Designing a nanobody against an Arthrobacter Hsp90 ATPase activator homologue

The target is the Activator of Hsp90 ATPase homologue 1/2-like C-terminal domain-containing protein from Arthrobacter.

Target sequence, possibly a single domain: MTSETVEPIVSKTTSDDGATVLRLEFQFAFPPTVLWKHLTEADKLKYWFPCEMEFEPRKDEEILFRYADQKPLRGVVLEAERPRLLAYTWETDSLRWELARTGDNGTQLVLHLTPGSPRHSPTMAAGWHLTIAGLDDFLNKRNLGQDPALWDIYVDRYRAQFVD

Starting nanobody, numbered sequentially rather than by an antibody scheme: QLQLVESGGGLVQPGGSLRLSCEASGFTYGKNYTYWYRQAPGKQRELVAFINNFGITNYADSVKGRFTISRDNAKNTVYLQMNSLRPEDTAIYYCAKFQFSSGYWESYWGKGTPVTVSS

Co-folded model of the target and the binder:
């Protein structure tokens, strides 16, 4: 069931204000410039990102996150240093994507997720794990997709890991 | 609350066809993908096909060319057309939806519809 699924390193911290900060670290066999395009170009984002996302990857630019027939959600680019660093808000949540070259043709991708309101950490970790594994599937032209049968497995894994 | 009801299963001879339906009741929110899975007795559940928000489809190698997933948004229904059925396609078929809303993923599963392919 999971033979071709990428396996991240996932961790969680809790700030003094009680906010959860999740860190998901993935290794990709593609260079940072390729991953940058998949983080910033609408025609690539649509195959793996949770919604349509269209923006200029430049500080202070507005982002519209579009869901089907619903009013779009809004964000702002906080930092953009192609191809290494992209950070933005999504309503009250903050996402920070860091890309570091590994070897000749690889990238360590790290997502730092800071929710603006309390969230259930195991389900957020499972969801972003599944979502980013879907990016890896797309890059490798695999037919696995974002497999919801893995949802329960990942939620149970992170529930066990994030005791408390 | 989103609920999924599968229908269209039954007994069919090898080489026959069935069309499964997955009707959703309730609101779908954000990006929502619909998946068909199957599970034979004593086996692990396996992915058969999926369709995403943009109508992009994918299939397991074992069913490619024989099964077609499609969607009718007006009826809030996803179909699995199964042609050239084989005994190894015998299983309970489940539809599932996986949707994302406001930083949150949720999955929903139907109760399943049995398909038997037998002489």
């Amino acid at each position: 069931m999971t033979s071709e699924t990428v396996e991240p390193i996932v961790s969680k911290t809790t700030s003094d204000d009680g906010a959860t900060v999740l860190r998901l670290e993935f290794q990709f066999a593609f260079p940072p410039t390729v991953l940058w395009k998949h983080l910033t170009e609408a025609d690539k984002l649509k195959y793996w990102f949770p919604c349509e996302m269209e923006f200029e990857p430049r500080k202070d630019e507005e982002i519209l996150f579009r869901y089907a027939d619903q009013k779009p959600l809004r964000g702002v680019v906080l930092e953009a240093e192609r191809p290494r660093l992209l950070a933005y808000t999504w309503e009250t949540d903050s996402l920070r994507w860091e890309l570091a070259r590994t070897g000749d043709n690889g990238t360590q991708l790290v997502l730092h997720l800071t929710p603006g309101s309390p969230r259930h950490s195991p389900t957020m970790a499972a969801g972003w794990h599944l979502t980013i594994a879907g990016l890896d599937d797309f890059l490798n032209k695999r037919n696995l997709g974002q497999d919801p049968a893995l949802w329960d497995i990942y939620v149970d894994r992170y529930r066990a890991q994030f005791v408390d | 609350q989103l609920q999924l009801v599968e229908s269209g299963g039954g007994l069919v001879q090898p080489g026959g066809s069935l069309r499964l339906s997955c009707e959703a009741s309730g609101f779908t929110y954000g990006k929502n993908y619909t998946y068909w899975y199957r599970q034979a007795p004593g086996k692990q559940r396996e992915l058969v096909a999926f369709i995403n928000n943009f109508g992009i489809t994918n299939y397991a190698d074992s069913v490619k060319g024989r099964f077609t997933i499609s969607r009718d948004n007006a009826k809030n229904t996803v179909y699995l057309q199964m042609n050239s059925l084989r005994p190894e396609d015998t299983a309970i078929y489940y539809c599932a939806k996986f949707q994302f809303s406001s930083g949150y993923w949720e999955s929903y599963w139907g109760k399943g519809t049995p398909v038997t392919v037998s002489s």

Every structure and binding outcome here is a computed prediction, and none has been measured in an assay.

What does F54L, in the nanobody's CDR2 loop, do?

Result: Predicted binding is about the same, so the starting design remains the incumbent, the design on which the next variant is built. An aromatic ring gives way to a smaller hydrophobic side chain, but neither version is placed reliably on the target.

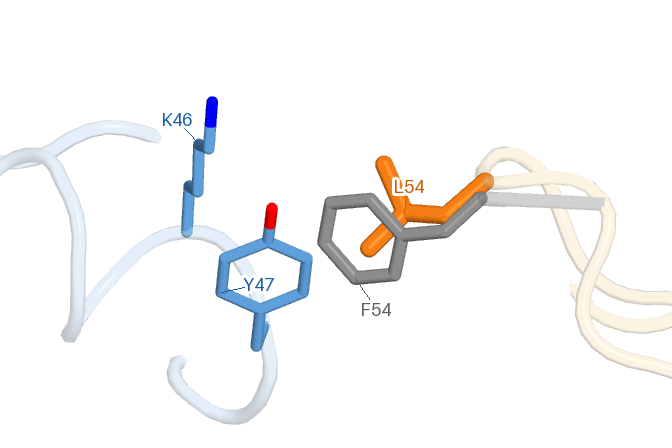
F54L near target K46 and Y47, with the old binder laid onto the new pose, the old side chain gray, the new one orange and target residues blue. Only one of the repeated predictions is pictured each time, with dashes for its possible hydrogen bonds; some don't hold up in repeat predictions, and the text doesn't count them.

What about A96T, at the base of CDR3?

Result: This variant is about as likely to bind, by the model, and is not kept. Threonine adds a branch and a hydroxyl, but the binding geometry is uncertain before and after.

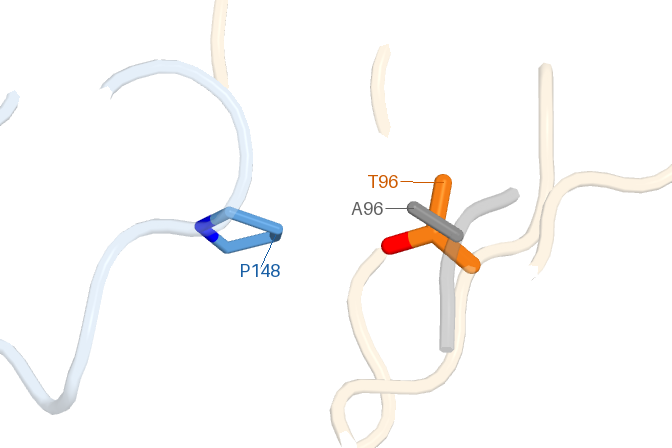
A96T, shown with target P148.

How does Y35R in CDR1 fare?

Result: It is a poorer predicted binder, and Y35 stays. A flexible, positively charged side chain may suit this position less than an aromatic one, though there is no dependable pose to show why.

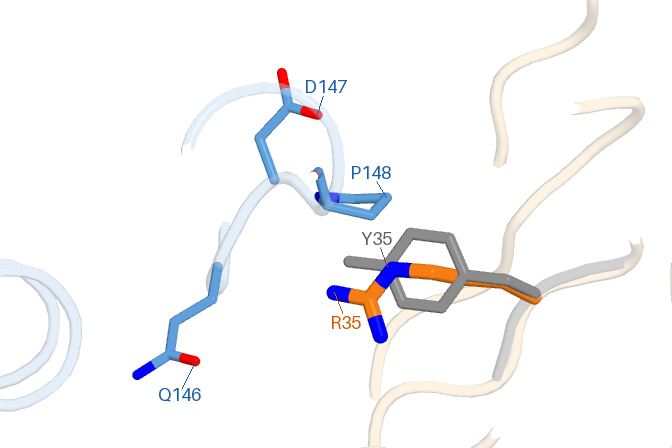
Y35R with target Q146, D147 and P148, the old binder overlaid on the new pose.

What happens with F98M in CDR3?

Result: The replacement is predicted to leave binding much as it was, and is set aside. Methionine keeps the position hydrophobic without a ring, and the nanobody's placement stays unresolved.

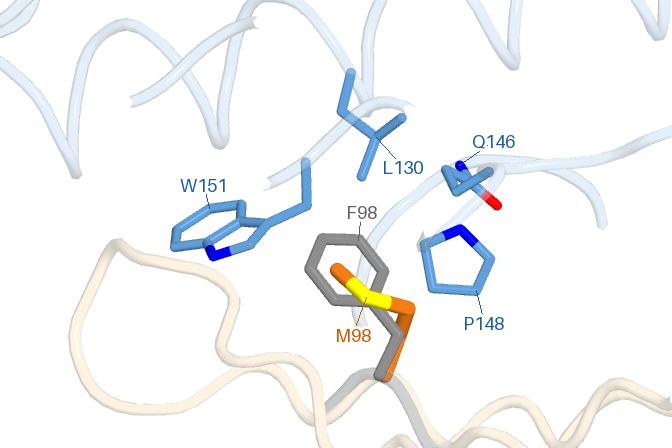
F98M among target L130, Q146, P148 and W151.

And S102F, in the same loop?

Result: The variant is neither a better nor a poorer predicted binder, so S102 remains. Trading a small polar side chain for a bulky ring does not settle how the proteins meet.

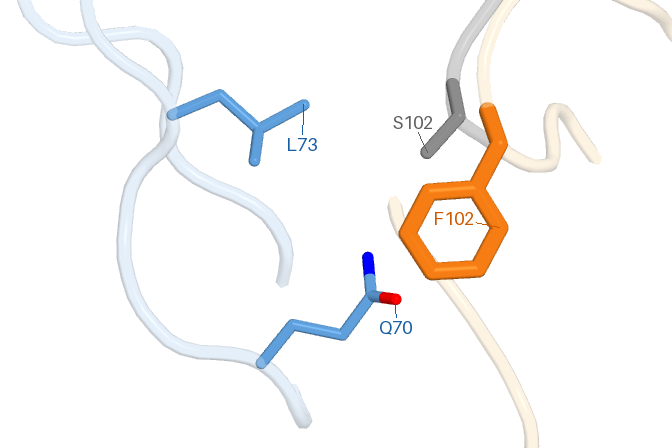
S102F, shown with target Q70 and L73.

What is the effect of I56V in CDR2?

Result: By the model, binding is about as likely as before, and the incumbent stands. Valine, a carbon shorter, has no consistent contact with the target, and the incumbent's pose is too uncertain for comparison.

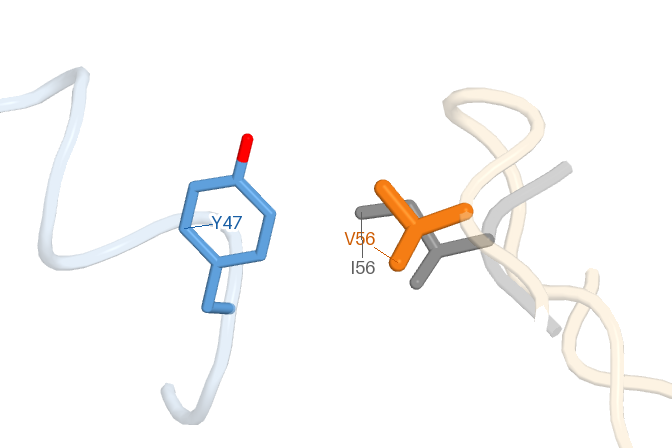
I56V, shown with target Y47.

How does Y29H in CDR1 compare?

Result: It is a comparable predicted binder and is not carried forward. Histidine offers a smaller, more polar ring, but neither design docks clearly enough to assign contacts.

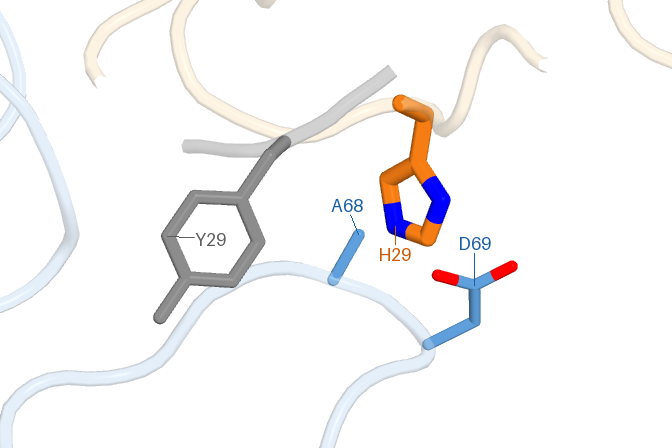
Y29H with target A68 and D69, the old binder overlaid on the new pose.

What does G30T, next door in CDR1, do?

Result: It is predicted to boost binding, and this variant becomes the incumbent. The nanobody now has a pose from which contacts can be read, yet its T30 makes no lasting contact with the target. Threonine allows less backbone freedom than glycine and may steady the loop, but the contacts alone do not explain the gain.

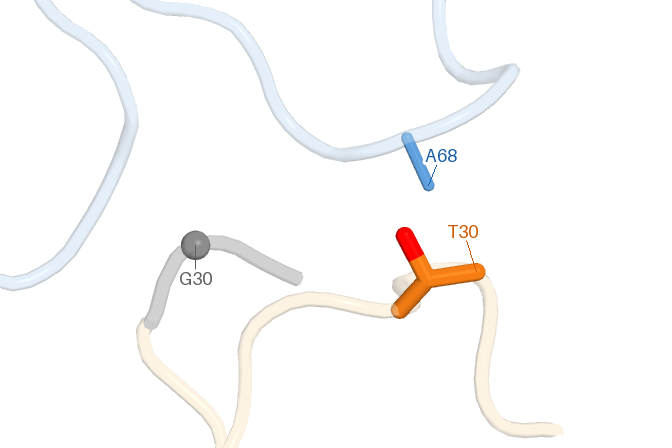
G30T with target A68, the old binder overlaid on the new pose.

With G30T in place, what comes of F100P in CDR3?

Result: The variant is far less likely to bind, by the model, and is dropped. The incumbent's F100 rests against target P50 and Y67, whereas with proline the nanobody has no reliable placement. Losing that ring-to-ring packing is a plausible cause, and proline's restricted backbone may also distort the loop.

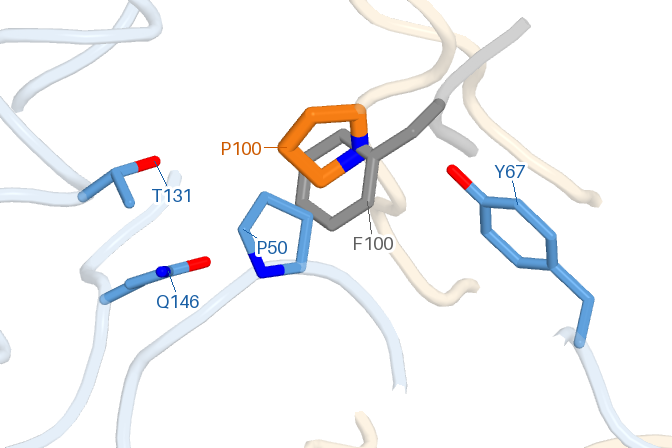
F100P among target P50, Y67, T131 and Q146.

How does F54L fare on the G30T background?

Result: Here it is predicted to diminish binding, so F54 stays. Phenylalanine lies against target K46 and Y47, while leucine reaches only Y47. The ring probably covers this helical patch better, including the lysine's hydrocarbon stem. The same replacement was neutral earlier, perhaps because there was no settled interface to disturb.

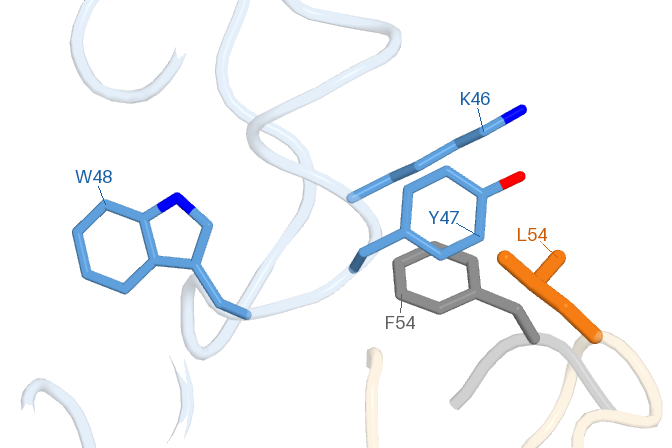
F54L beside target K46, Y47 and W48.

What about F50L, also in CDR2?

Result: This is a far better predicted binder, and the new incumbent carries G30T and F50L. Both side chains pack against target L144, so the contact changes lie elsewhere. Nanobody N58 gains a hydrogen bond to the backbone of target R142 and gives up packing against target N143. Nanobody K31 loses its contact with target E52, and nanobody Y35 its hydrogen bond to the backbone of target D147. The smaller leucine may let CDR2 sit more comfortably along the target's loop, though these shifts do not clearly account for so large a gain.

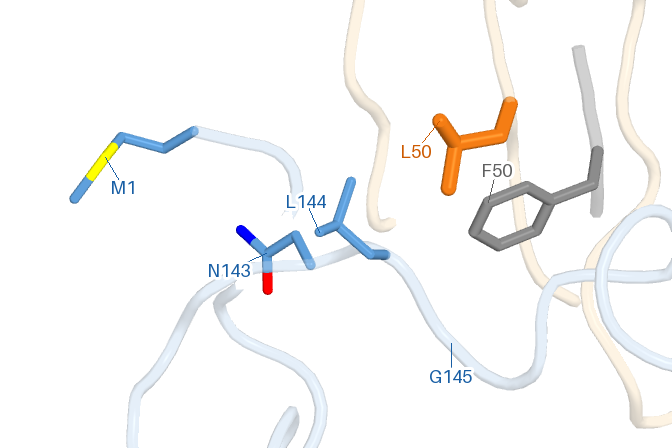
F50L with target M1, N143, L144 and G145.

What happens with W105K in CDR3?

Result: The replacement is predicted to diminish binding sharply and is discarded. Nanobody W105 nestles against target M124, G127, W128 and W151 and hydrogen-bonds to target T131. Lysine keeps only the contact with W151, suggesting that a slender, charged chain cannot fill this largely nonpolar site. The pose also shifts: nanobody N53, F54 and F100 pick up contacts with target Y47, F138 and L130, respectively, while nanobody Y33 and Y35 lose contacts along the target's L144 to D147 stretch.

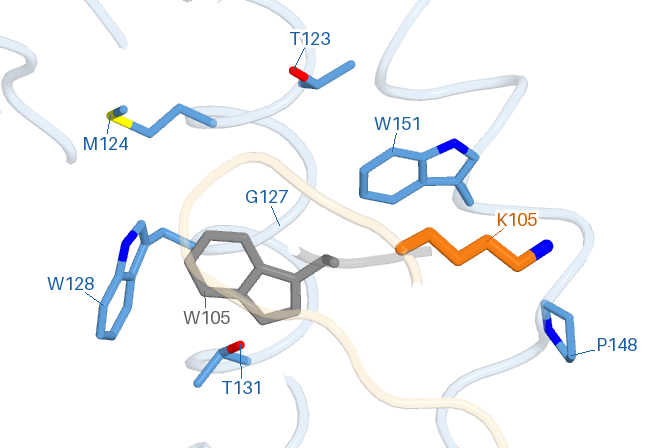
W105K among target M124, G127, W128, T131 and W151.

What is the effect of F98L in CDR3?

Result: By the model, the variant is less likely to bind, and F98 is retained. Phenylalanine touches target L130, Q146, P148 and W151, and leucine keeps only Q146 and W151. Nanobody W105 also loses contact with target M124. New hydrogen bonds, from nanobody Y35 to the backbone of target D147 and from nanobody S107 to target D152, apparently do not compensate. Leucine may lack the reach to span this site. The longer methionine was neutral here, though in a design with no settled pose.

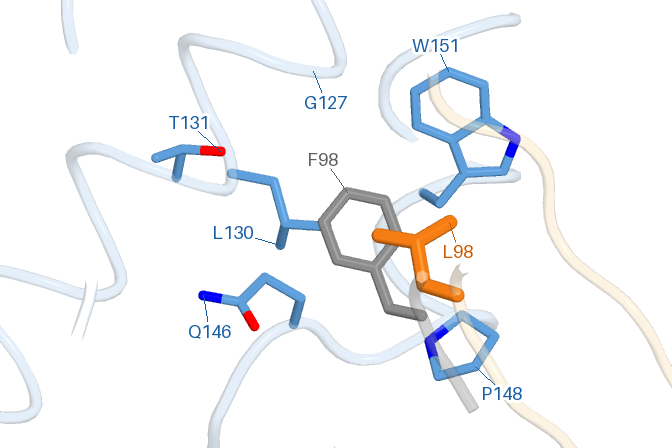
F98L among target L130, Q146, P148 and W151.

How does W105T compare with the incumbent?

Result: It is a much poorer predicted binder and is not kept. With threonine in place of the tryptophan that lay against the target's helices, the nanobody can no longer be positioned with confidence. Since both a long charged side chain and a short neutral one fare badly, the likely common cause is loss of the broad indole ring and its hydrogen bond to target T131.

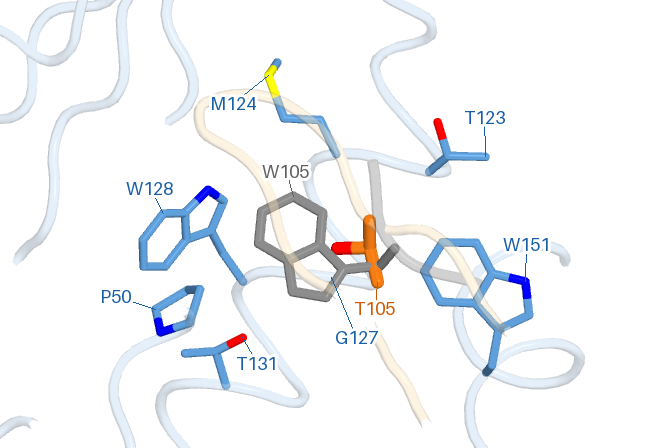
W105T among target M124, G127, W128, T131 and W151.

What does Y35G in CDR1 do?

Result: Binding becomes far less likely, by the model, and the incumbent stands. Nanobody Y35 hydrogen-bonds to the backbone of target L144 and Q146 and lies against target D147 and P148. Glycine, lacking a side chain, holds none of these. The pose moves, with nanobody Y33 trading target G145 for L144 and P148, and nanobody Y37 gaining packing against target D147. Nanobody L50 and I56 lose touch with target L144 and N143, respectively. Tyrosine seems to anchor this loop through both ring and hydroxyl, which would also fit the earlier result with arginine.

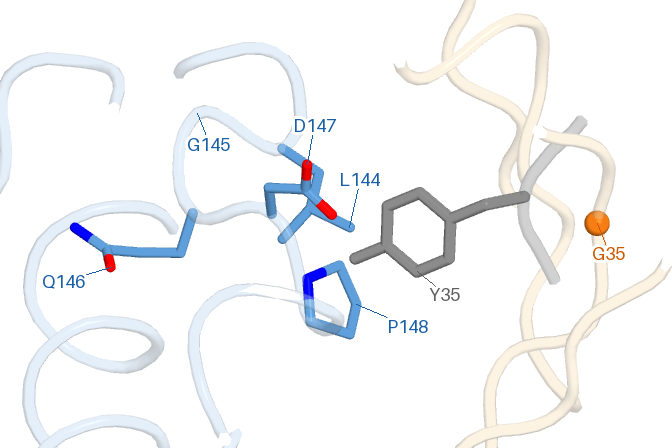
Y35G beside target L144, G145, Q146, D147 and P148.

The best design overall carries G30T and F50L. It is a far better predicted binder than the starting nanobody, and its interface is modelled with confidence.

Final sequence: QLQLVESGGGLVQPGGSLRLSCEASGFTYTKNYTYWYRQAPGKQRELVALINNFGITNYADSVKGRFTISRDNAKNTVYLQMNSLRPEDTAIYYCAKFQFSSGYWESYWGKGTPVTVSS

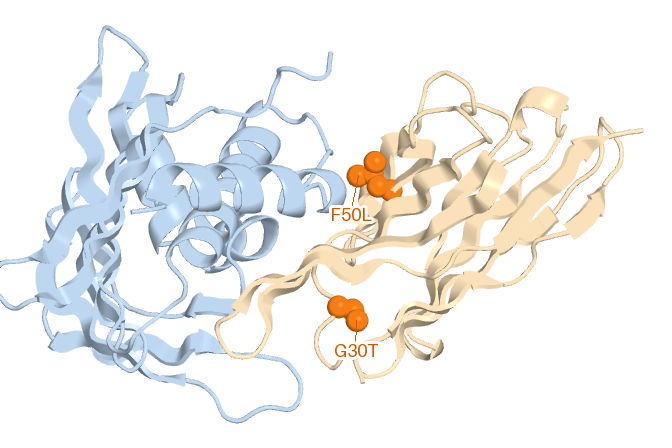
The final complex, with the target pale blue, the nanobody pale orange and the side chains changed by G30T and F50L as orange spheres.

What does this target want from a binder? The predictions favor large aromatic side chains in CDR3: tryptophan at 105 against target M124, G127, W128 and W151, with a hydrogen bond to T131; phenylalanine at 98 against target L130, P148 and W151; and phenylalanine at 100 against target P50, Y67 and W90. In CDR2, they favor phenylalanine at 54 to cover target K46 and Y47.

Along the target's R142 to D147 loop, the modelled interface combines packing with hydrogen bonds, from nanobody Y35 and N58 to the backbone and from framework Y37 to target D147. Of these donors only Y35 is tested by replacement, and tyrosine is preferred. The predictions also favor leucine over phenylalanine at nanobody position 50, beside target L144, and threonine over glycine at position 30, although it has no steady partner. They argue against arginine or glycine at nanobody position 35, proline at 100, lysine or threonine at 105 and, once the pose is established, leucine at 54 or 98.